Biochemist: The target is the bacillithiol system redox-active protein YtxJ from Gracilibacillus.

Target sequence: MEIKNIESIEDFQQIMEENNEFVLLKNSLTCPISTAANHEYESFSENSNIPLFRLNVQHARELSNYIEDMYQIKHESPQVIRVVDGKPAWDTSHSNITESNLENNCL

Starting minibinder sequence: SLEGMSPEEKEKELKNQRKDRISNLTYLTKELIKVLLSPERGSKAGIAKIIKAISMMIQILAQ

In silico complex, binder last:
Amino acid sequence: MEIKNIESIEDFQQIMEENNEFVLLKNSLTCPISTAANHEYESFSENSNIPLFRLNVQHARELSNYIEDMYQIKHESPQVIRVVDGKPAWDTSHSNITESNLENNCL
Amino acid sequence: SLEGMSPEEKEKELKNQRKDRISNLTYLTKELIKVLLSPERGSKAGIAKIIKAISMMIQILAQ
Repeated sequence: MEIKNIESIEDFQQIMEENNEFVLLKNSLTCPISTAANHEYESFSENSNIPLFRLNVQHARELSNYIEDMYQIKHESPQVIRVVDGKPAWDTSHSNITESNLENNCL
Repeated sequence: SLEGMSPEEKEKELKNQRKDRISNLTYLTKELIKVLLSPERGSKAGIAKIIKAISMMIQILAQ
């Protein structure tokens, strides 16, 4: 499944309207922990049938803050959030973002 | 990239990036403590890697 980069609140709102479920990665461009997590996310995408999104926090800070406020999940980067029927169903962060954990919790 | 931001927006984003780095340092410190307290205990090489990562993050924060 292709990972789609998003930056704006408007794009994210449309994603929520169009998708009953999806996965979002909050990625940091300047963090080695986030580089490793992004590699795991890309590996997961090869086997995923659900829509996958990524924001880069340095380019989407307003969106990142919006997501934290709306879902009431403390911001981390890297951080993965699985969304089902408009609600967060699972989240994890840092080195817990592995292909295995993504498969076990999002498929 | 901070390009295209006003001076105020740049300063706010740099503060946010610094907060993110402090959070990541806190995370790495907690991971080191877990490894040191684990019944299995990490290898000396594995512990050295975590300490090196912490040291690099501290250097970045000091800039």

Structural biologist: All the structures and outcomes here are model-based predictions, untested by experiment.

Biochemist: In which direction does the binder substitution Q17M push binding?

Structural biologist: Downward, by prediction. Q17, on the binder's first helix, rests against the target's Q58. Methionine replaces its polar amide with a nonpolar thioether, but the mutant cannot be placed reliably on the target, so the cause is unclear. The starting design remains our reference, the best design so far and the one each mutant is made from.

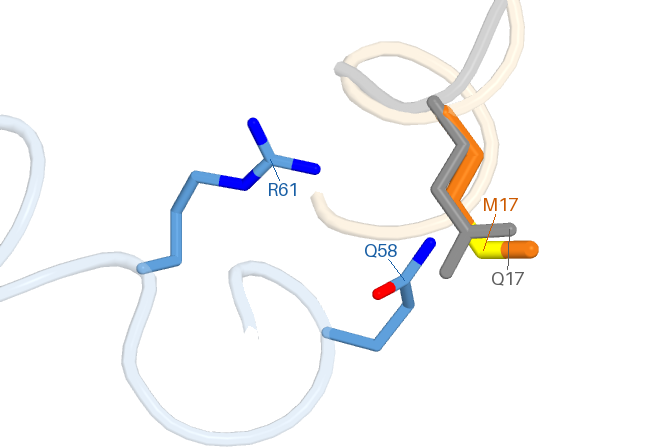
Q17M near target Q58 and R61, with the old side chain in gray, the new one in orange and the target's residues in blue. Here and below, any dashes link polar atoms that lie close in one sampled model; some don't hold up in repeat predictions, and the text doesn't count them.

Biochemist: Is there any binding benefit from E13Q?

Structural biologist: None. It's a predicted liability, so the reference stands. E13, also on the first helix, lies against the target's R61 and forms a salt bridge with it. Glutamine has nearly the same shape but no charge, which suggests that the charge matters, although the mutant's binding mode is uncertain.

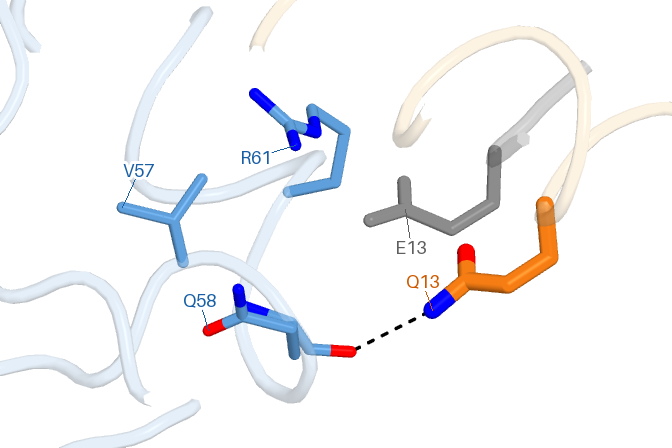
E13Q beside target V57, Q58 and R61.

Biochemist: Does the binder bind the target better with E13K?

Structural biologist: No, it is predicted to bind worse, and we keep E13. Lysine puts a positive charge where glutamate pairs with the target's positive R61. Repulsion is plausible, though no dependable arrangement of the complex emerges to show it.

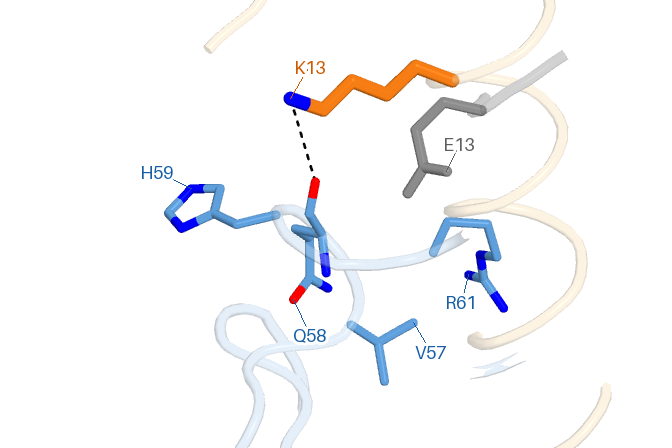
E13K with target V57, Q58, H59 and R61.

Biochemist: Would the Q17Y mutant be a stronger or a weaker candidate for binding?

Structural biologist: Weaker, the prediction suggests, so Q17 stays. Tyrosine brings a rigid aromatic ring to the position that touches the target's Q58. The modelled complex is too uncertain to tell where that ring goes or why it hurts.

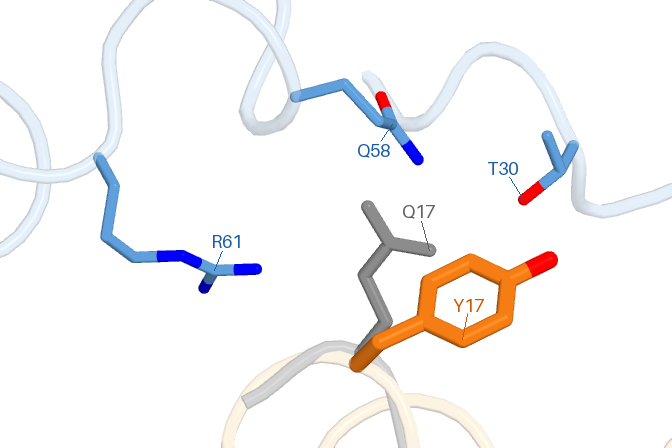
Q17Y near target T30, Q58 and R61.

Biochemist: Predict the direction in which N16H and N24Q together shift affinity.

Structural biologist: Upward; affinity is expected to rise, and this mutant becomes the reference. Both positions are on the first helix. H16 leans on the target's R61, as N16 does. N24 touches the target's I33 and hydrogen bonds to its H94 and the backbone of its S77. Q24 gives up the H94 bond, keeps the rest, and adds contact with target C31 and further hydrogen bonding to S77. Glutamine's extra reach may suit that spot, but neither substitution can take the credit alone.

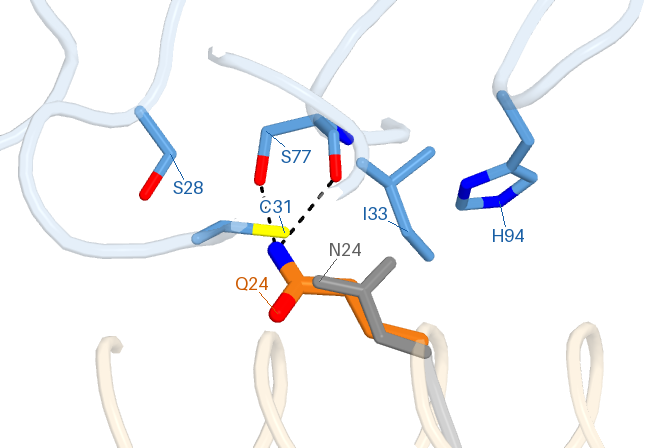
N24Q among target S28, C31, I33, S77 and H94.

Biochemist: Does H16A impair binding?

Structural biologist: No, it improves predicted binding, so the reference now carries A16 along with Q24. Alanine still sits against the target's R61, so that contact needs no ring. Alanine favors helices and may steady this one, or it may leave the arginine more room. The contacts don't decide between those ideas.

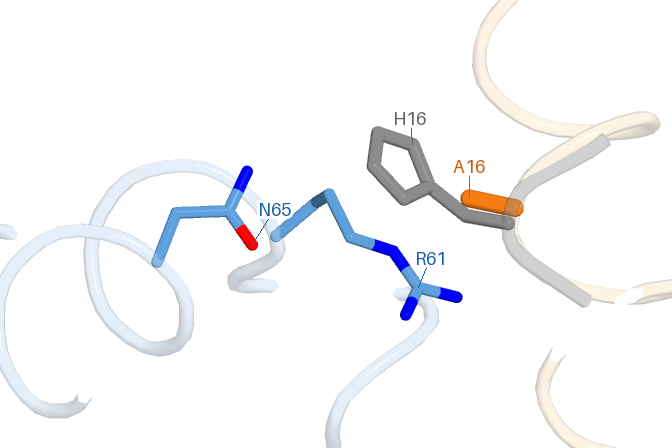
H16A beside target R61 and N65.

Biochemist: In which direction does Q17L push binding?

Structural biologist: Nowhere; predicted binding stays about level, and the reference keeps Q17. Leucine preserves the contact with the target's Q58, while the binder's R21 gains a hydrogen bond to target S28, to no clear advantage. So position 17 can do without an amide here. Methionine and tyrosine belong to the starting background, which prevents a direct comparison.

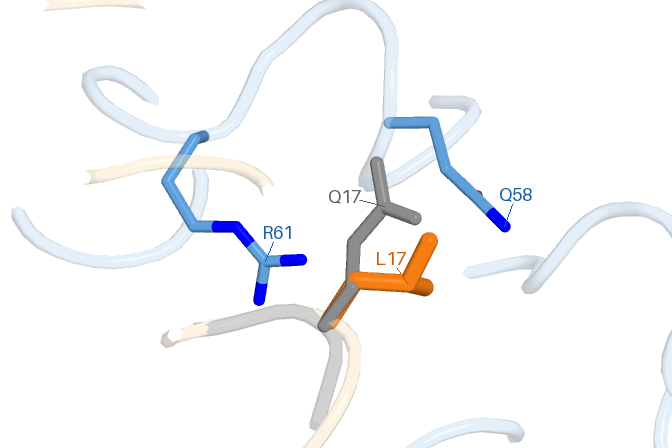
Q17L next to target Q58 and R61.

Biochemist: Any binding benefit from Y27L?

Structural biologist: None. It's a severe liability in the prediction, and Y27 stays. This first-helix tyrosine lies against the target's I33, H94 and S95, and hydrogen bonds to both the backbone and side chain of S95. With leucine, the binder has no trustworthy placement. Leucine is hydrophobic but lacks the broad ring and the hydroxyl, which probably suit this partly polar patch.

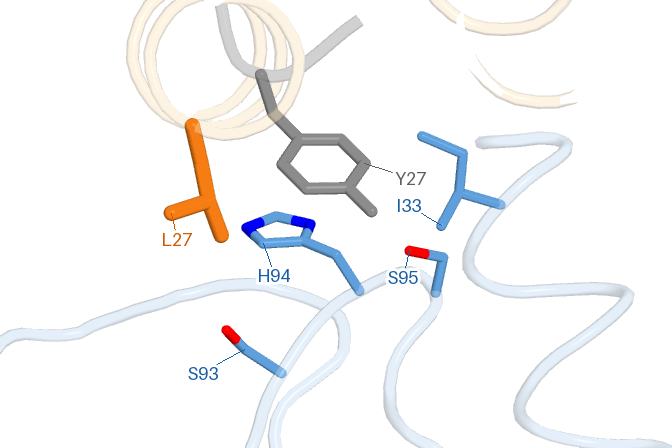
Y27L with target I33, S93, H94 and S95.

Biochemist: Does the binder bind better with E13Y and Y27T together?

Structural biologist: No, modelled binding is worse, and neither is kept. Y13 loses the salt bridge and packing with the target's R61, instead touching target Q58 and hydrogen bonding to its backbone. T27 touches and hydrogen bonds to target H94, but no longer reaches I33 or S95.

Elsewhere, the binder's D20 and E31 gain hydrogen bonds to target S77 and S95, respectively. Binder Q59 meets target P32, and binder Q17 leaves target Q58. The new contacts apparently don't make up for the old ones, though the cost can't be divided between the substitutions.

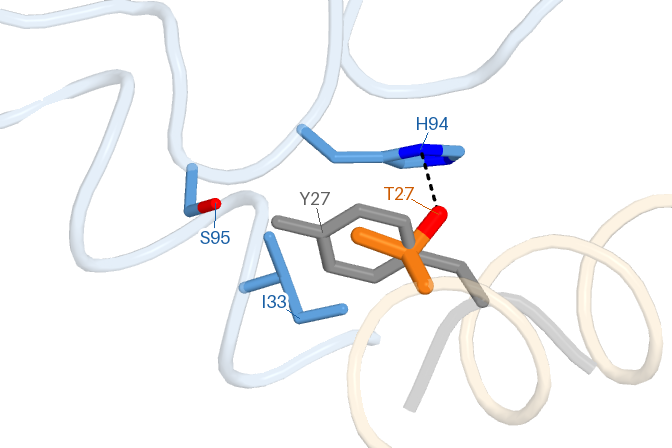
Y27T beside target I33, H94 and S95.

Biochemist: Would S1H make a stronger or a weaker candidate?

Structural biologist: Neither; it is predicted to be about equivalent, so the reference is unchanged. S1, in the binder's N-terminal loop, hydrogen bonds through its backbone to the target's H59. Histidine rests against H59 and bonds to that residue's backbone. A chain end is often mobile, which may limit the value of extra contact there.

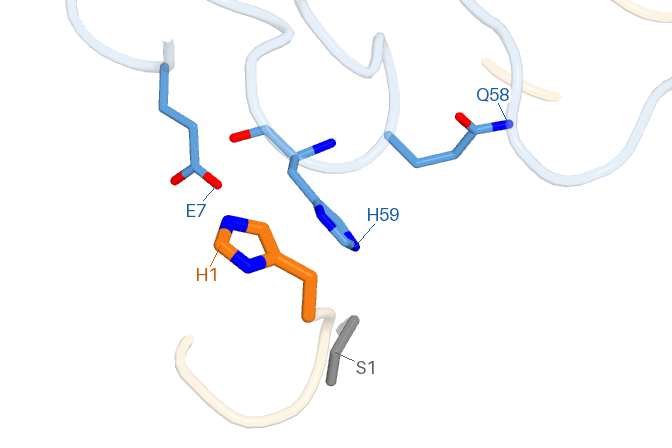
S1H near target E7, Q58 and H59.

Biochemist: Which way would you predict D20G shifts affinity?

Structural biologist: Downward; computed affinity drops sharply, and we keep D20. From the first helix, this aspartate forms a salt bridge with the target's R61 and a hydrogen bond with its H75. Glycine removes the carboxylate behind both and also tends to loosen helices. Either effect could contribute, but the mutant settles into no convincing complex that would tell them apart.

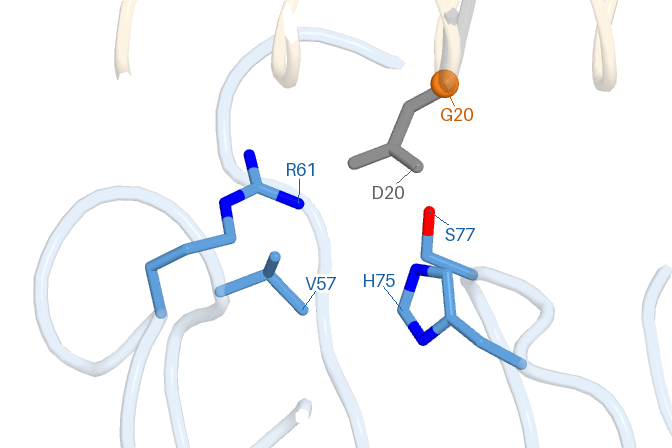
D20G, with the mutant laid onto the reference's pose, near target V57, R61, H75 and S77.

Biochemist: Does M56V impair binding?

Structural biologist: No; predicted binding is left essentially intact. In the reference, M56 on the binder's second helix touches the target's P32, and valine does too. Either nonpolar side chain seems adequate against the proline ring. With nothing gained, M56 stays.

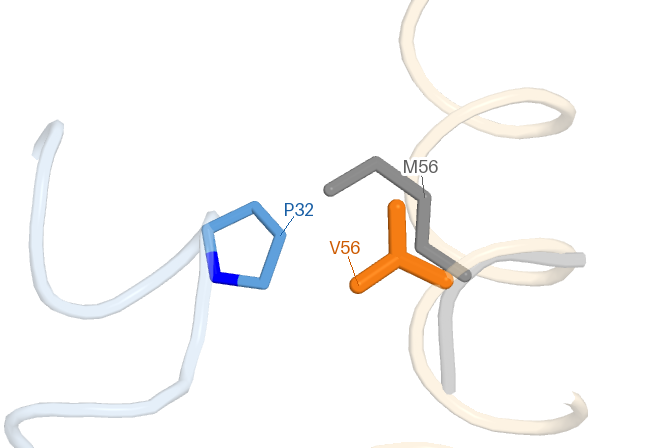
M56V beside target P32.

Biochemist: In which direction does K44V push binding?

Structural biologist: Upward, by a large predicted margin, and this mutant becomes the reference. Position 44 is on the second helix, and neither lysine nor valine makes lasting contact with the target. The interface changes elsewhere: binder M56 now also reaches target I33, and binder Q59 and I60 settle against target P32, while binder Q17 loses touch with target Q58. Valine may act indirectly by altering how the second helix sits, but the contacts don't reveal how.

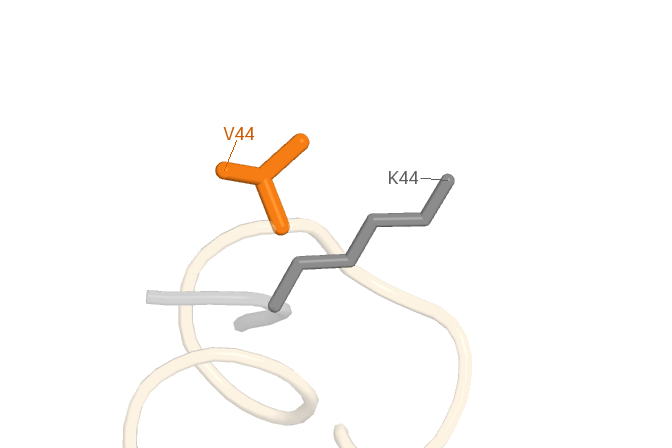
K44V, with the old binder laid onto the new pose and no target residue close enough to be drawn.

Biochemist: Is there any binding benefit from Q63I?

Structural biologist: No benefit and no harm to speak of in the prediction, so Q63 stays. At the binder's C-terminus, it touches the target's T30 and hydrogen bonds to that residue's backbone and side chain. Isoleucine keeps only the packing. Those bonds may be worth little because water competes for them, or nonpolar contact may offset their loss.

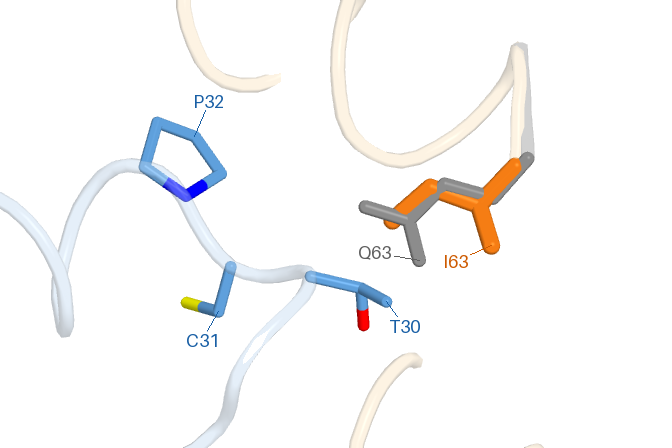
Q63I near target T30, C31 and P32.

Biochemist: Does the binder bind the target better with E13R?

Structural biologist: No, it is predicted to bind far worse, and the reference stands. Arginine abandons the packing and salt bridge with the target's R61 and pairs with target E62 instead. Binder M56 also loses contact with target I33. Salt bridges are apparently not interchangeable here, and as with lysine, a positive charge seems to suit position 13 poorly.

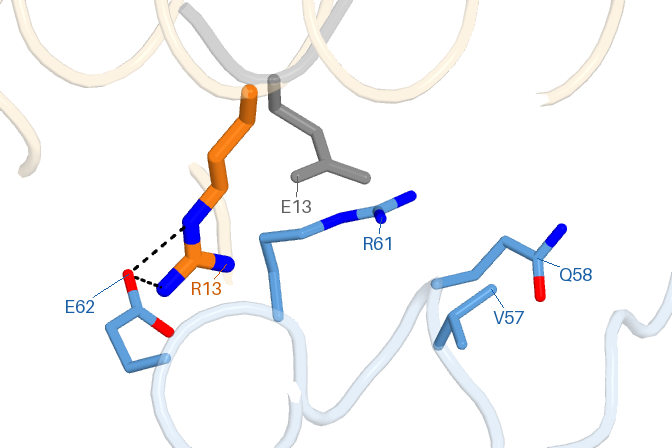
E13R with target V57, Q58, R61 and E62.

Biochemist: Would the Q24W mutant be a stronger or a weaker candidate?

Structural biologist: Weaker, as modelled, so we keep Q24. Tryptophan retains the contacts with target C31 and I33 and the hydrogen bonding to S77, and it also spreads onto target S28 and T30. However, binder E13 no longer nestles against target R61, and binder Q63 loses a hydrogen bond to T30. The bulky ring may gain local contact by nudging the rest of the binder out of position.

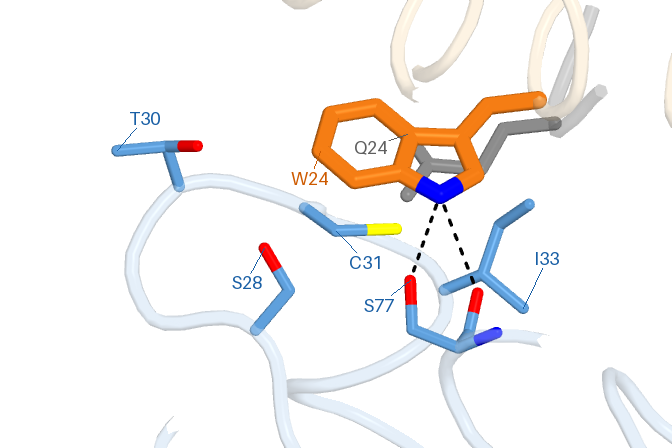
Q24W among target S28, T30, C31, I33 and S77.

Biochemist: Predict how E13Q shifts affinity when it is made in the present reference.

Structural biologist: Downward; affinity is again expected to drop, and E13 stays. This time the contacts can be read: Q13 hydrogen bonds to the target's R61 and the backbone of its Q58, in place of glutamate's salt bridge and packing with R61. Neutral hydrogen bonds seem an inadequate replacement for the charged pair.

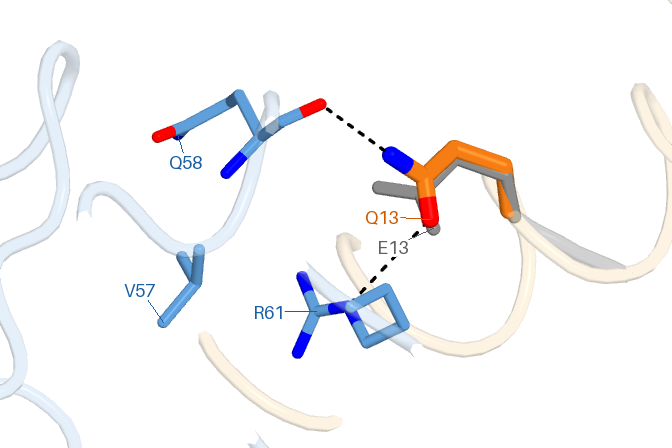
E13Q near target V57, Q58 and R61.

Biochemist: Which design is best overall?

Structural biologist: The one carrying N16A, N24Q and K44V relative to the start. It is predicted to bind far better than the starting design, and its interface is modelled with confidence.

Final sequence: SLEGMSPEEKEKELKAQRKDRISQLTYLTKELIKVLLSPERGSVAGIAKIIKAISMMIQILAQ

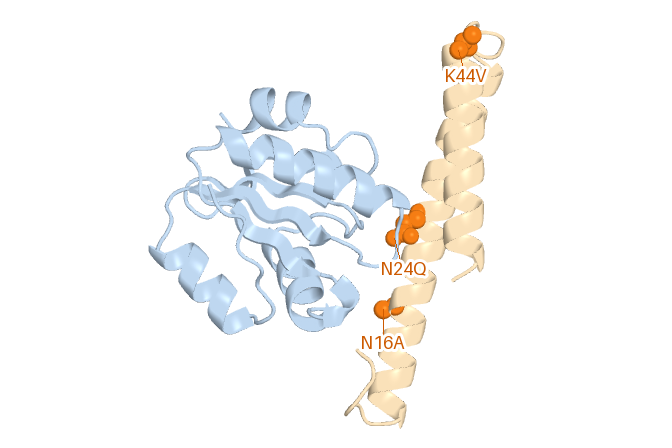
The whole final complex, with the target in pale blue, the binder in pale orange and the side chains changed by N16A, N24Q and K44V as orange spheres.

Biochemist: So what does this target want from a binder?

Structural biologist: The predictions favor a first helix that offers the acidic side chains of E13 and D20 to the target's R61, with D20 also bonding to target H75. Between them, at binder position 16, a small alanine is preferred to histidine. Further along, they favor Y27 against target I33, H94 and S95, and a medium-sized polar residue, Q24, that touches target C31 and I33 while bonding to S77. Binder S23 bonds to target E76 and binder L28 touches target I33, though no mutant probes either.

On the second helix, the favored design covers the target's P32 with M56, Q59 and I60, and has valine at position 44, away from the interface. Binder positions 1, 56 and 63 each tolerate the one alternative tried, while position 17 gives mixed results. The predictions argue against neutralizing or reversing the charge of E13, stripping D20 to glycine, shrinking Y27, or putting tryptophan at position 24.